# Mutations in a nanobody designed against an OmpR/PhoB-type domain

The target was an OmpR/PhoB-type domain-containing protein from Bacillales.

Target sequence: MYLDKDCYLDVSQEVLVKRGLRIHFSRIQFRILERLAQDICRPVSSEEIIAYAWGPHSLVSKDELYVYINRIRNRLEDNPKKPKYLLSVRGYGYILFQRVKDTDLLKKH

Starting nanobody, numbered sequentially along the chain: EVQLLESGGGEVQPGGSLRLSCAASGFTVRNNLMSWYRQAPGKQREWVSTISWSGGIKYAESVKGRFTISRDNAKNTLYLQMSSLRAEDTAVYYCANLGVEIDEELDVIIAVLYWGQGTLVTVKP

Backbone model:
């Protein structure tokens, strides 16, 4: 799955290929990405992400999910404070975007 | 300001049809990711369908083949055509817009879901 022309998520091998470099994620980090990629370009609630990554009976908090999101962003994003792909959705959860074409959401009005 | 106003809800018999509308103001439906969500009593709000600015459409598995999302860019309006309605479709239906904003306090890019007030759909048992 291409997130950008130089950014490819290989779900089967659990790696990110970014500008030709293979980047591995931890098991939990990858499950978070996998869940978001199943609904690419659609918000996924924190509860759904936690249930998928840690299991439906997990006591993992939204704060702990945030820590993992930041770790993913540090590997995925060129600037984790200005993400292109993995955005927080205020009060809801997270969304994974594709930037293969003219999908610059900051320009919409 | 972003405003979303849903209409078209009501009571219907099983197997019936309804068309929901969402009039948008403060942004253009064409240039935005637009969605329908629903919330049954005592349950979490769940995603129903999305149409992207490029016209790409996705549906929740529970509504595929029965619901159709569409938009009228000239009227700045989002639609959900519902058919073959079932008791489990009873819910308040929400129109949603996903905005991408800069959080000036944190200097970060975030997404924000803007919601309408909802329209009630009741499918009689």
């Amino acid at each position: 799955m291409y997130l950008d022309k130089d950014c490819y998520l290989d779900v089967s091998q659990e790696v990110l290929v970014k500008r030709g470099l293979r980047i591995h994620f931890s098991r939990i980090q990858f499950r978070i990405l996998e869940r978001l990629a199943q609904d690419i370009c659609r918000p996924v609630s924190s509860e759904e992400i936690i249930a998928y990554a840690w299991g439906p009976h997990s006591l993992v908090s939204k704060d702990e999910l945030y820590v993992y999101i930041n770790r993913i962003r540090n590997r995925l994003e060129d600037n984790p404070k200005k993400p292109k792909y993995l955005l927080s959705v205020r009060g809801y959860g997270y969304i994974l975007f594709q930037r293969v074409k003219d999908t610059d959401l900051l320009k919409k009005h | 300001e972003v405003q979303l106003l849903e209409s078209g809800g009501g009571e219907v018999q099983p197997g019936g049809s309804l068309r929901l509308s969402c009039a948008a103001s403060g942004f253009t439906v064409r240039n935005n990711l637009m969605s329908w969500y629903r919330q049954a009593p005592g349950k979490q709000r769940e995603w129903v369908s999305t149409i992207s600015w490029s016209g790409g459409i996705k549906y929740a598995e529970s509504v595929k083949g029965r619901f159709t999302i569409s938009r009228d860019n000239a009227k700045n309006t989002l639609y959900l055509q519902m058919s073959s309605l079932r008791a489990e479709d009873t819910a308040v239906y929400y129109c949603a817009n996903l905005g991408v904003e800069i959080d000036e306090e944190l200097d970060v890019i975030i997404a924000v879901l803007y919601w309408g007030q909802g329209t009630l759909v009741t499918v009689k048992p």

Every structure and binding effect described here was predicted by computation rather than measured.

## N31F/L98N

In the starting binder, N31 of CDR1 grazed target K108 and H109, while L98 of CDR3 packed against target V89 and F97. N31F/L98N rendered the binder less potent in predicted binding, so the starting design remained the running best.

The variant could not be placed reliably on the target. A polar asparagine may have suited the hydrophobic patch poorly, but its effect was not separated from that of N31F.

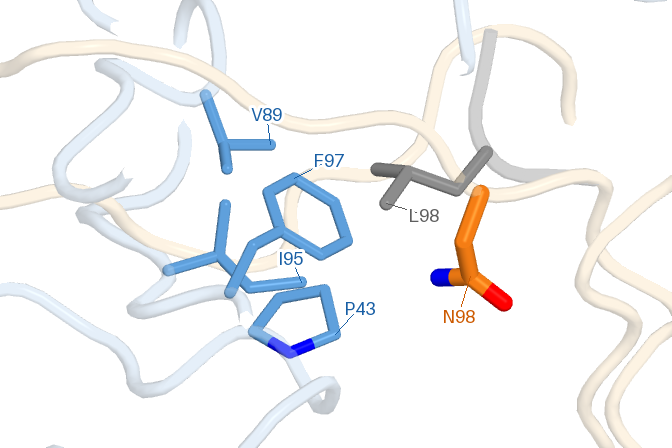
L98N laid onto the earlier pose near target P43, V89, I95 and F97, with the old side chain gray, the new one orange and target residues blue. These views use one predicted model apiece and draw its polar contacts as dashes; the discussion ignores those that don't recur across predictions.

## V108M

The binder's V108, in CDR3, rested against target loop residue K81. Relative to the running best, V108M seemed to favor complex formation in the prediction, and it was carried forward.

Methionine kept the K81 contact, perhaps fitting better along the lysine's hydrocarbon stem. Elsewhere, binder D103 gained a salt bridge with target R90, and binder L98 lost contact with target V89.

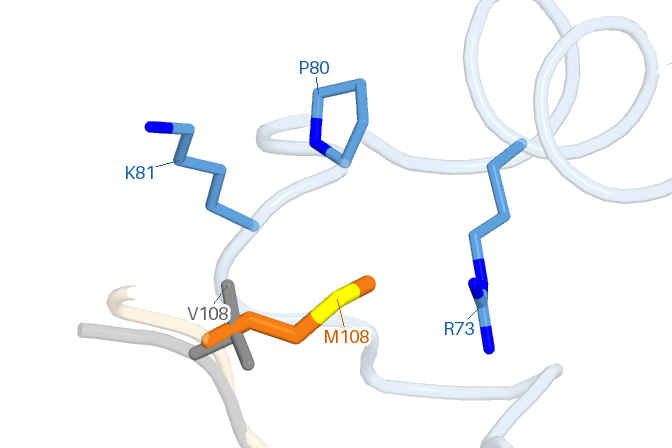
V108M beside target R73, P80 and K81.

## T50W/A111T

Binder T50, in CDR2, lightly touched target R42. In CDR3, A111 formed backbone-to-backbone hydrogen bonds with target S88 and R90 and packed against V89. T50W/A111T yielded a far looser predicted binder and was dropped.

No dependable pose emerged. Branched threonine may have crowded the backbone pairing, although the bulky tryptophan could also have been responsible.

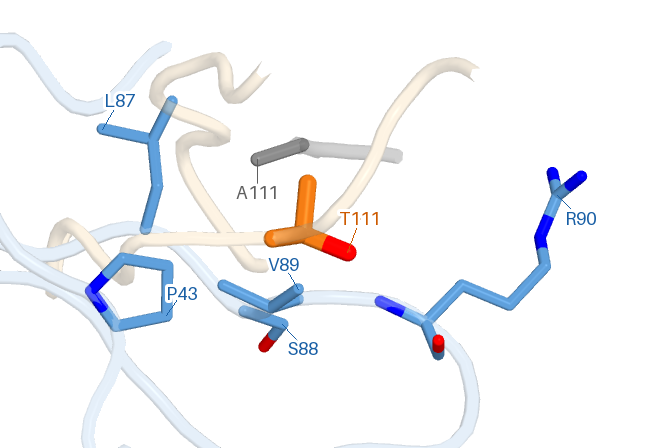
A111T laid onto the earlier pose near target S88, V89 and R90.

## L113M

The binder's L113, in CDR3, lay against target P43, V89 and Y92. The binder bearing L113M was predicted to perform like the running best, which was retained.

Methionine kept only the P43 contact. In possible compensation, binder L98 regained target V89, and binder K58 formed a hydrogen bond to the backbone of target I40.

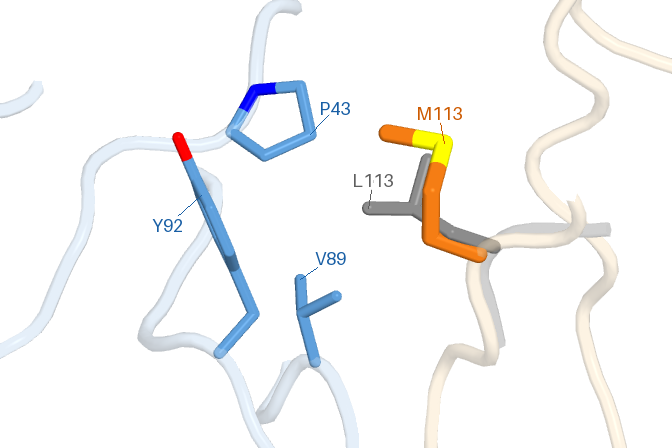
L113M beside target P43, V89 and Y92.

## D103Y

Binder D103, in CDR3, formed a salt bridge with target R90. When D103Y was assessed, the binder fell far below the running best in predicted binding.

Its position on the target was uncertain. Tyrosine carries no negative charge to pair with arginine, so loss of the salt bridge was a likely cause.

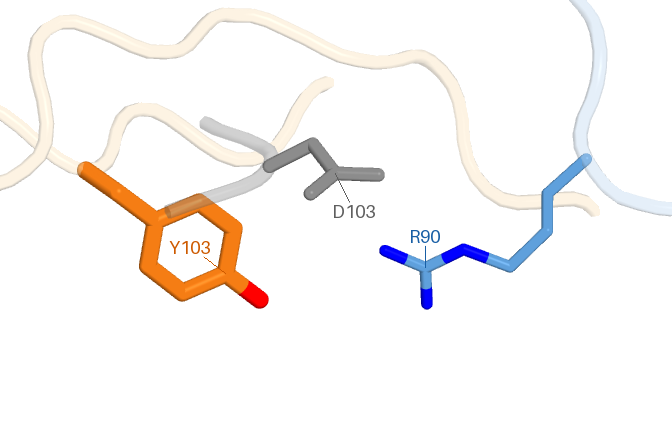
D103Y laid onto the earlier pose beside target R90.

## L33Y

The binder's L33, in CDR1, only just reached target loop residue C41. L33Y rendered the binder more potent in predicted binding and joined V108M in the running best.

Tyrosine formed a hydrogen bond to the backbone of target C41. Its greater reach and hydroxyl group probably let it engage a loop that leucine could only brush.

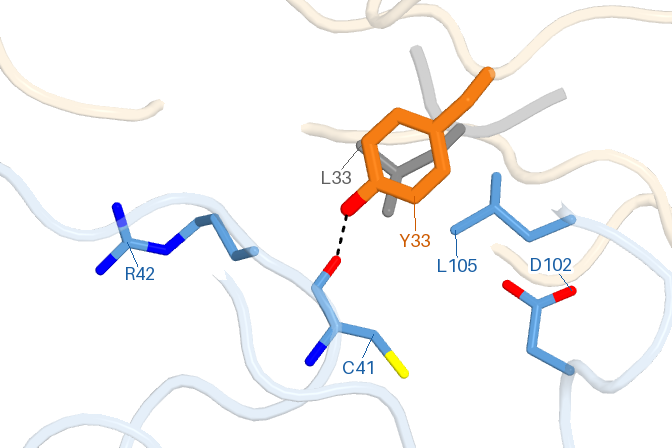
L33Y beside target C41, R42, D102 and L105.

## N31D/V100T

Binder N31 brushed target K108, and V100 of CDR3 packed against target L106. Relative to the running best, N31D/V100T seemed to disfavor computed complex formation, and the pair was set aside.

Aspartate grazed target K107. Threonine kept the L106 contact and made hydrogen bonds with the target backbone at K107, K108 and H109, while binder M108 lost a contact with target R73. The new bonds may not have repaid the cost of removing water from polar groups, but neither mutation was tested alone.

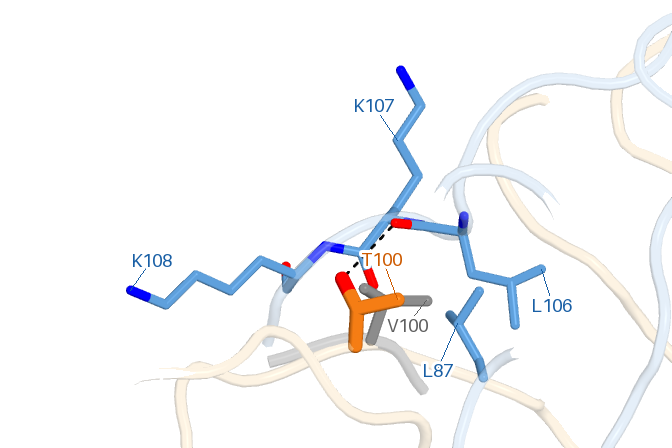
V100T beside target L87, L106, K107 and K108.

## W53P/G56S

In the binder's CDR2, W53 lay against target D104, L105 and K108, while G56 had no consistent contact. W53P/G56S yielded a binder predicted to be about equivalent to the running best and was not adopted.

Proline skimmed target D102 and L105, and serine skimmed target K101. Binder Y33 traded its bond to target C41 for one to D102 and packing against F97, and binder L98 lost target P43. These gains and losses may have cancelled.

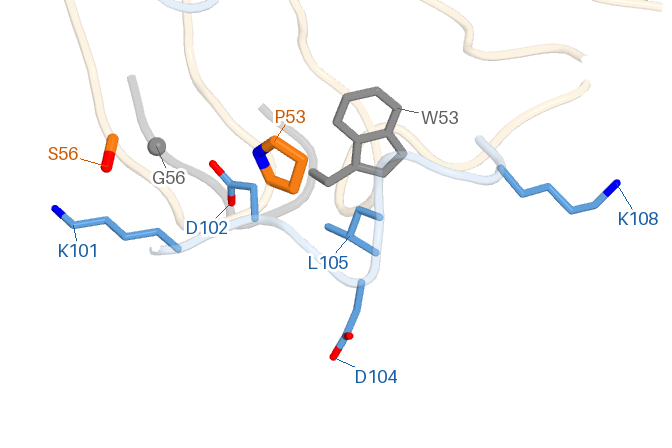
W53P/G56S beside target K101, D102, D104, L105 and K108.

## N31Y/A111S

Binder N31 made marginal contact with target K108, whereas A111 paired with the target backbone at S88 and R90 and touched V89. The binder bearing N31Y/A111S greatly underperformed the running best in the prediction.

No reliable complex was obtained. As with threonine earlier, a hydroxyl at binder position 111 may have disturbed the pairing. However, every variant altered at position 31 also fared worse, so the cause remained ambiguous.

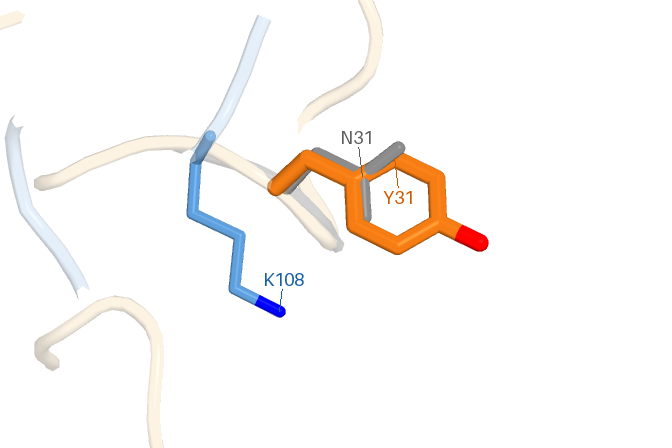
N31Y laid onto the earlier pose beside target K108.

## L98F

In the running best, L98 of CDR3 rested on target P43. On assessment of L98F, the binder was predicted to underperform the running best by a wide margin.

Phenylalanine contacted target P43, V89 and I95, and binder A111 gained target L87. However, binder Y33 lost its bond to target C41, and binder M108 and L113 lost target R73 and Y92, respectively. The ring apparently made room for itself at the expense of other contacts.

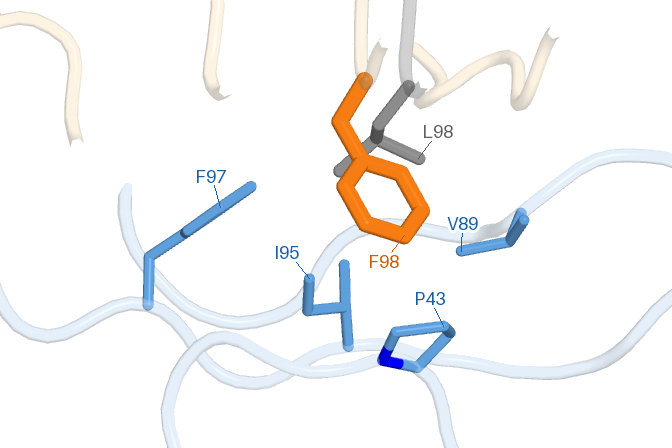
L98F beside target P43, V89, I95 and F97.

## I110L

The binder's I110, in CDR3, packed against target R90. I110L rendered the binder far less potent in predicted binding and was rejected.

The pose was too uncertain for contacts to explain this. Isoleucine branches at its β-carbon and favors an extended backbone, so it may have positioned binder I109 and A111 for hydrogen bonding better than leucine did.

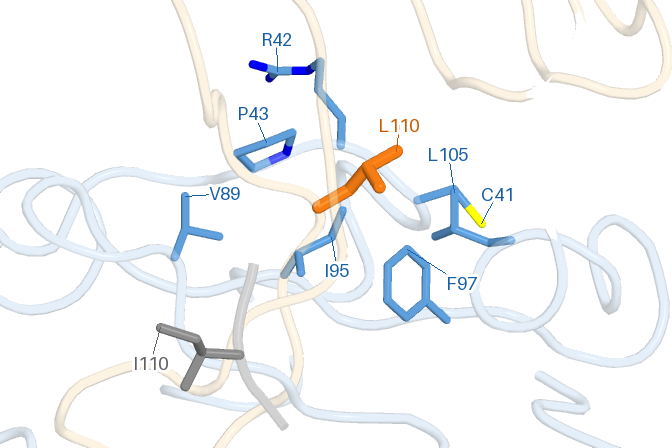
I110L laid onto the earlier pose, with target C41, R42, P43, V89, I95, F97 and L105.

## L98W

Binder L98, still resting on target P43, was next replaced with tryptophan. Relative to the running best, L98W seemed to strongly disfavor modelled complex formation.

Tryptophan reached target P43, V89, I95 and F97, but the binder shifted. Its Y33 lost the bond to target C41, its W53 moved from target L105 to target V100, and its A111 exchanged target V89 for L87. As with phenylalanine, the site appeared too small for an aromatic ring.

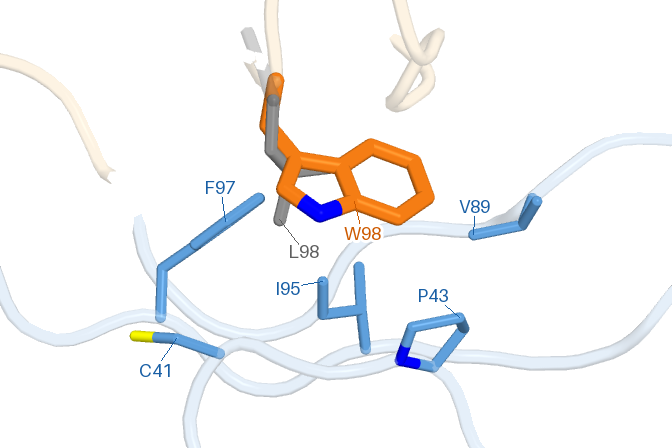
L98W, with the old binder laid onto the new pose, near target P43, V89, I95 and F97.

## K58I

The binder's K58, in CDR2, grazed target I40. K58I yielded a binder whose predicted affinity roughly matched the running best, and lysine was retained.

Isoleucine packed against target R42, but this nonpolar contact apparently added little.

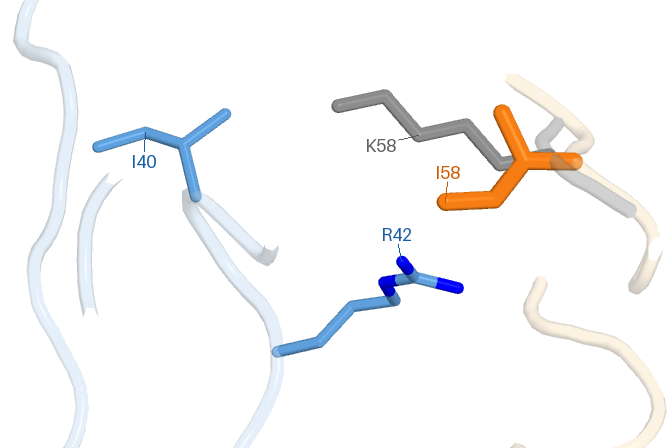
K58I beside target I40 and R42.

## K58Q/G99S

Binder K58 had only its glancing contact with target I40, and G99 of CDR3 had no steady partner. The binder bearing K58Q/G99S was predicted to outperform the running best, and both mutations were carried forward.

Glutamine formed a hydrogen bond to target R42, and serine brushed target K108. Binder I109 gained target L106, while binder M108 lost target R73. A neutral hydrogen-bond acceptor plausibly suited the arginine better than lysine or isoleucine did, although serine may also have helped by stiffening CDR3.

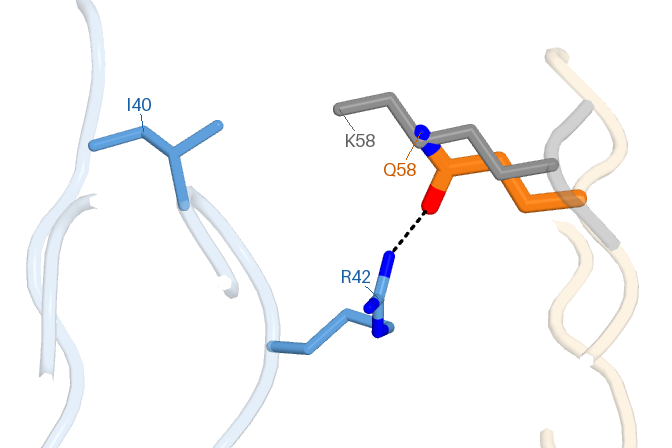
K58Q beside target I40 and R42.

## I109V

Binder I109, in CDR3, shared a backbone hydrogen bond with target K81 and packed against target K82 and L106. When I109V was assessed, the binder performed like the running best in the prediction, so isoleucine stayed.

Valine preserved the bond and the K82 contact but no longer reached L106, suggesting that this last contact was dispensable.

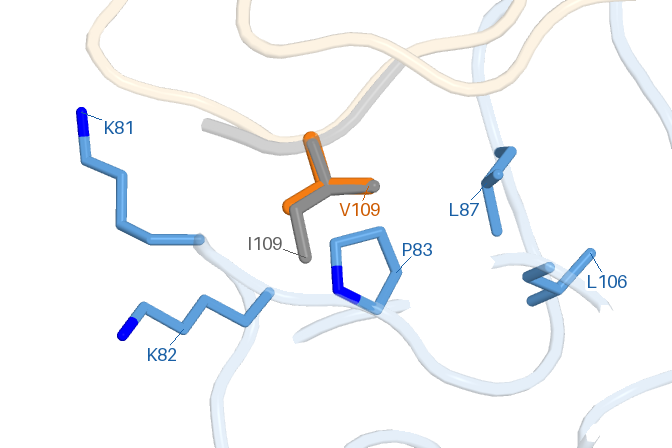
I109V beside target K81, K82, P83, L87 and L106.

## D107Q/V112D

In the binder's CDR3, D107 lightly touched target K81, and V112 lay against target R90. D107Q/V112D rendered the binder less potent in computed binding and was discarded.

Glutamine still grazed K81, while the new aspartate kept the R90 packing and added a salt bridge. Binder S52 gained a hydrogen bond to target D102, binder I109 gained target P83, and binder L98 lost target P43. The contacts did not readily explain the decline. Aspartate may have suited the extended backbone poorly, or the charge removed at position 107 may have mattered.

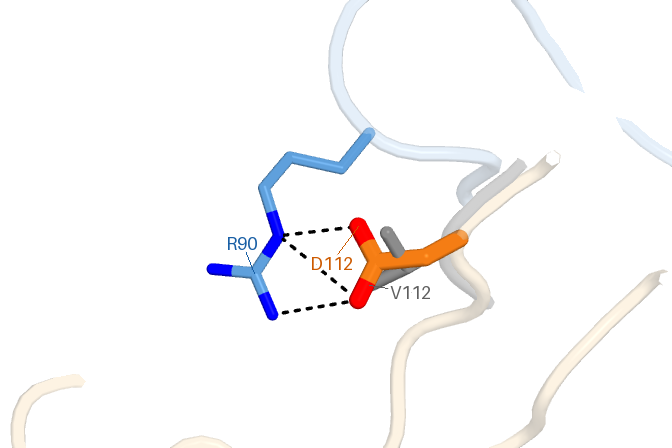
V112D beside target R90.

## W53P

The binder's W53, in CDR2, now packed against target F97 and L105. Relative to the running best, W53P seemed to favor predicted complex formation, and it was carried forward.

Proline packed against target D102 and L105. Binder Y33 exchanged its hydrogen bond for packing against target C41, F97 and L105, while binder L98 and I109 lost target P43 and L106, respectively. Removing tryptophan may have given the tyrosine room to settle. The earlier W53P/G56S variant included G56S and lacked K58Q/G99S, and either difference could explain why it showed no gain.

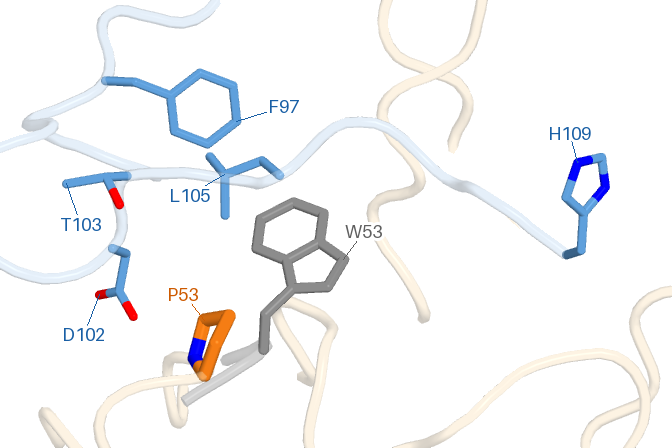
W53P beside target F97, D102, T103, L105 and H109.

## I102W

Binder I102, in CDR3, rested against target L106. I102W yielded a looser predicted binder and was not kept.

Tryptophan contacted target K82 instead. Binder E101 lost target K107, although binder N31 and I109 gained target K108 and L106, respectively. The large ring probably could not occupy isoleucine's place.

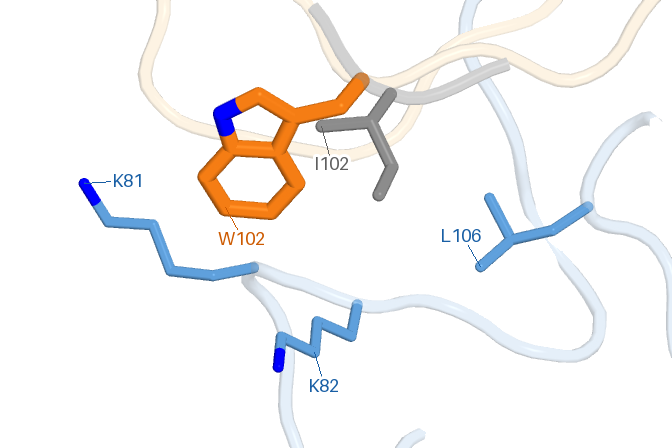
I102W beside target K81, K82 and L106.

## L33Y/W53P/K58Q/G99S/V108M

The overall best design carried these five mutations. Its predicted binding was far better than that of the starting nanobody, and its interface was modelled with confidence.

Final sequence: EVQLLESGGGEVQPGGSLRLSCAASGFTVRNNYMSWYRQAPGKQREWVSTISPSGGIQYAESVKGRFTISRDNAKNTLYLQMSSLRAEDTAVYYCANLSVEIDEELDMIIAVLYWGQGTLVTVKP

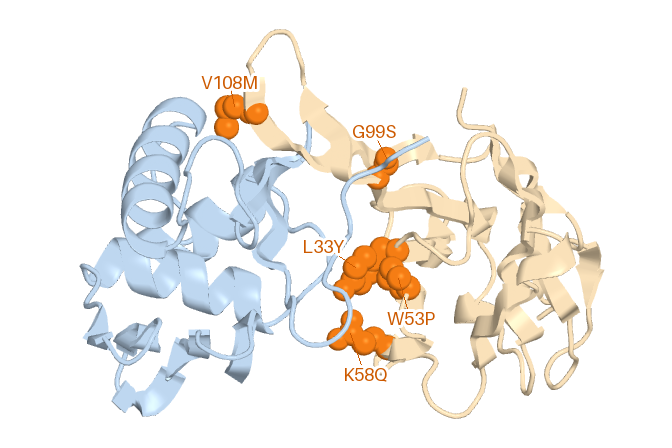
The whole final complex, with the target pale blue, the binder pale orange and side chains that differ from the start as orange spheres.

The predictions favored a binder whose CDR3 paired with the target backbone, through binder I109 at target K81 and binder A111 at target S88 and R90. Around this pairing they favored alanine at binder position 111, β-branched residues at 109, 110 and 112, methionine at 108, and aspartate at 103 for the salt bridge with target R90. Medium-sized aliphatic residues at binder positions 98, 100, 102 and 113 covered target P43, L87, Y92, F97, L105 and L106.

Outside CDR3, the favored binder placed Y33 against target C41, F97 and L105, with compact P53 nearby. Its S52 and S54 formed hydrogen bonds to target D102, while its W47 and neutral, polar Q58 engaged target R42.

The predictions argued against aromatic residues at binder positions 98, 102 and 103, and against leucine at 110. They also disfavored polar replacements at 98, 100, 111 and 112, though less certainly, because each was tested only alongside another mutation.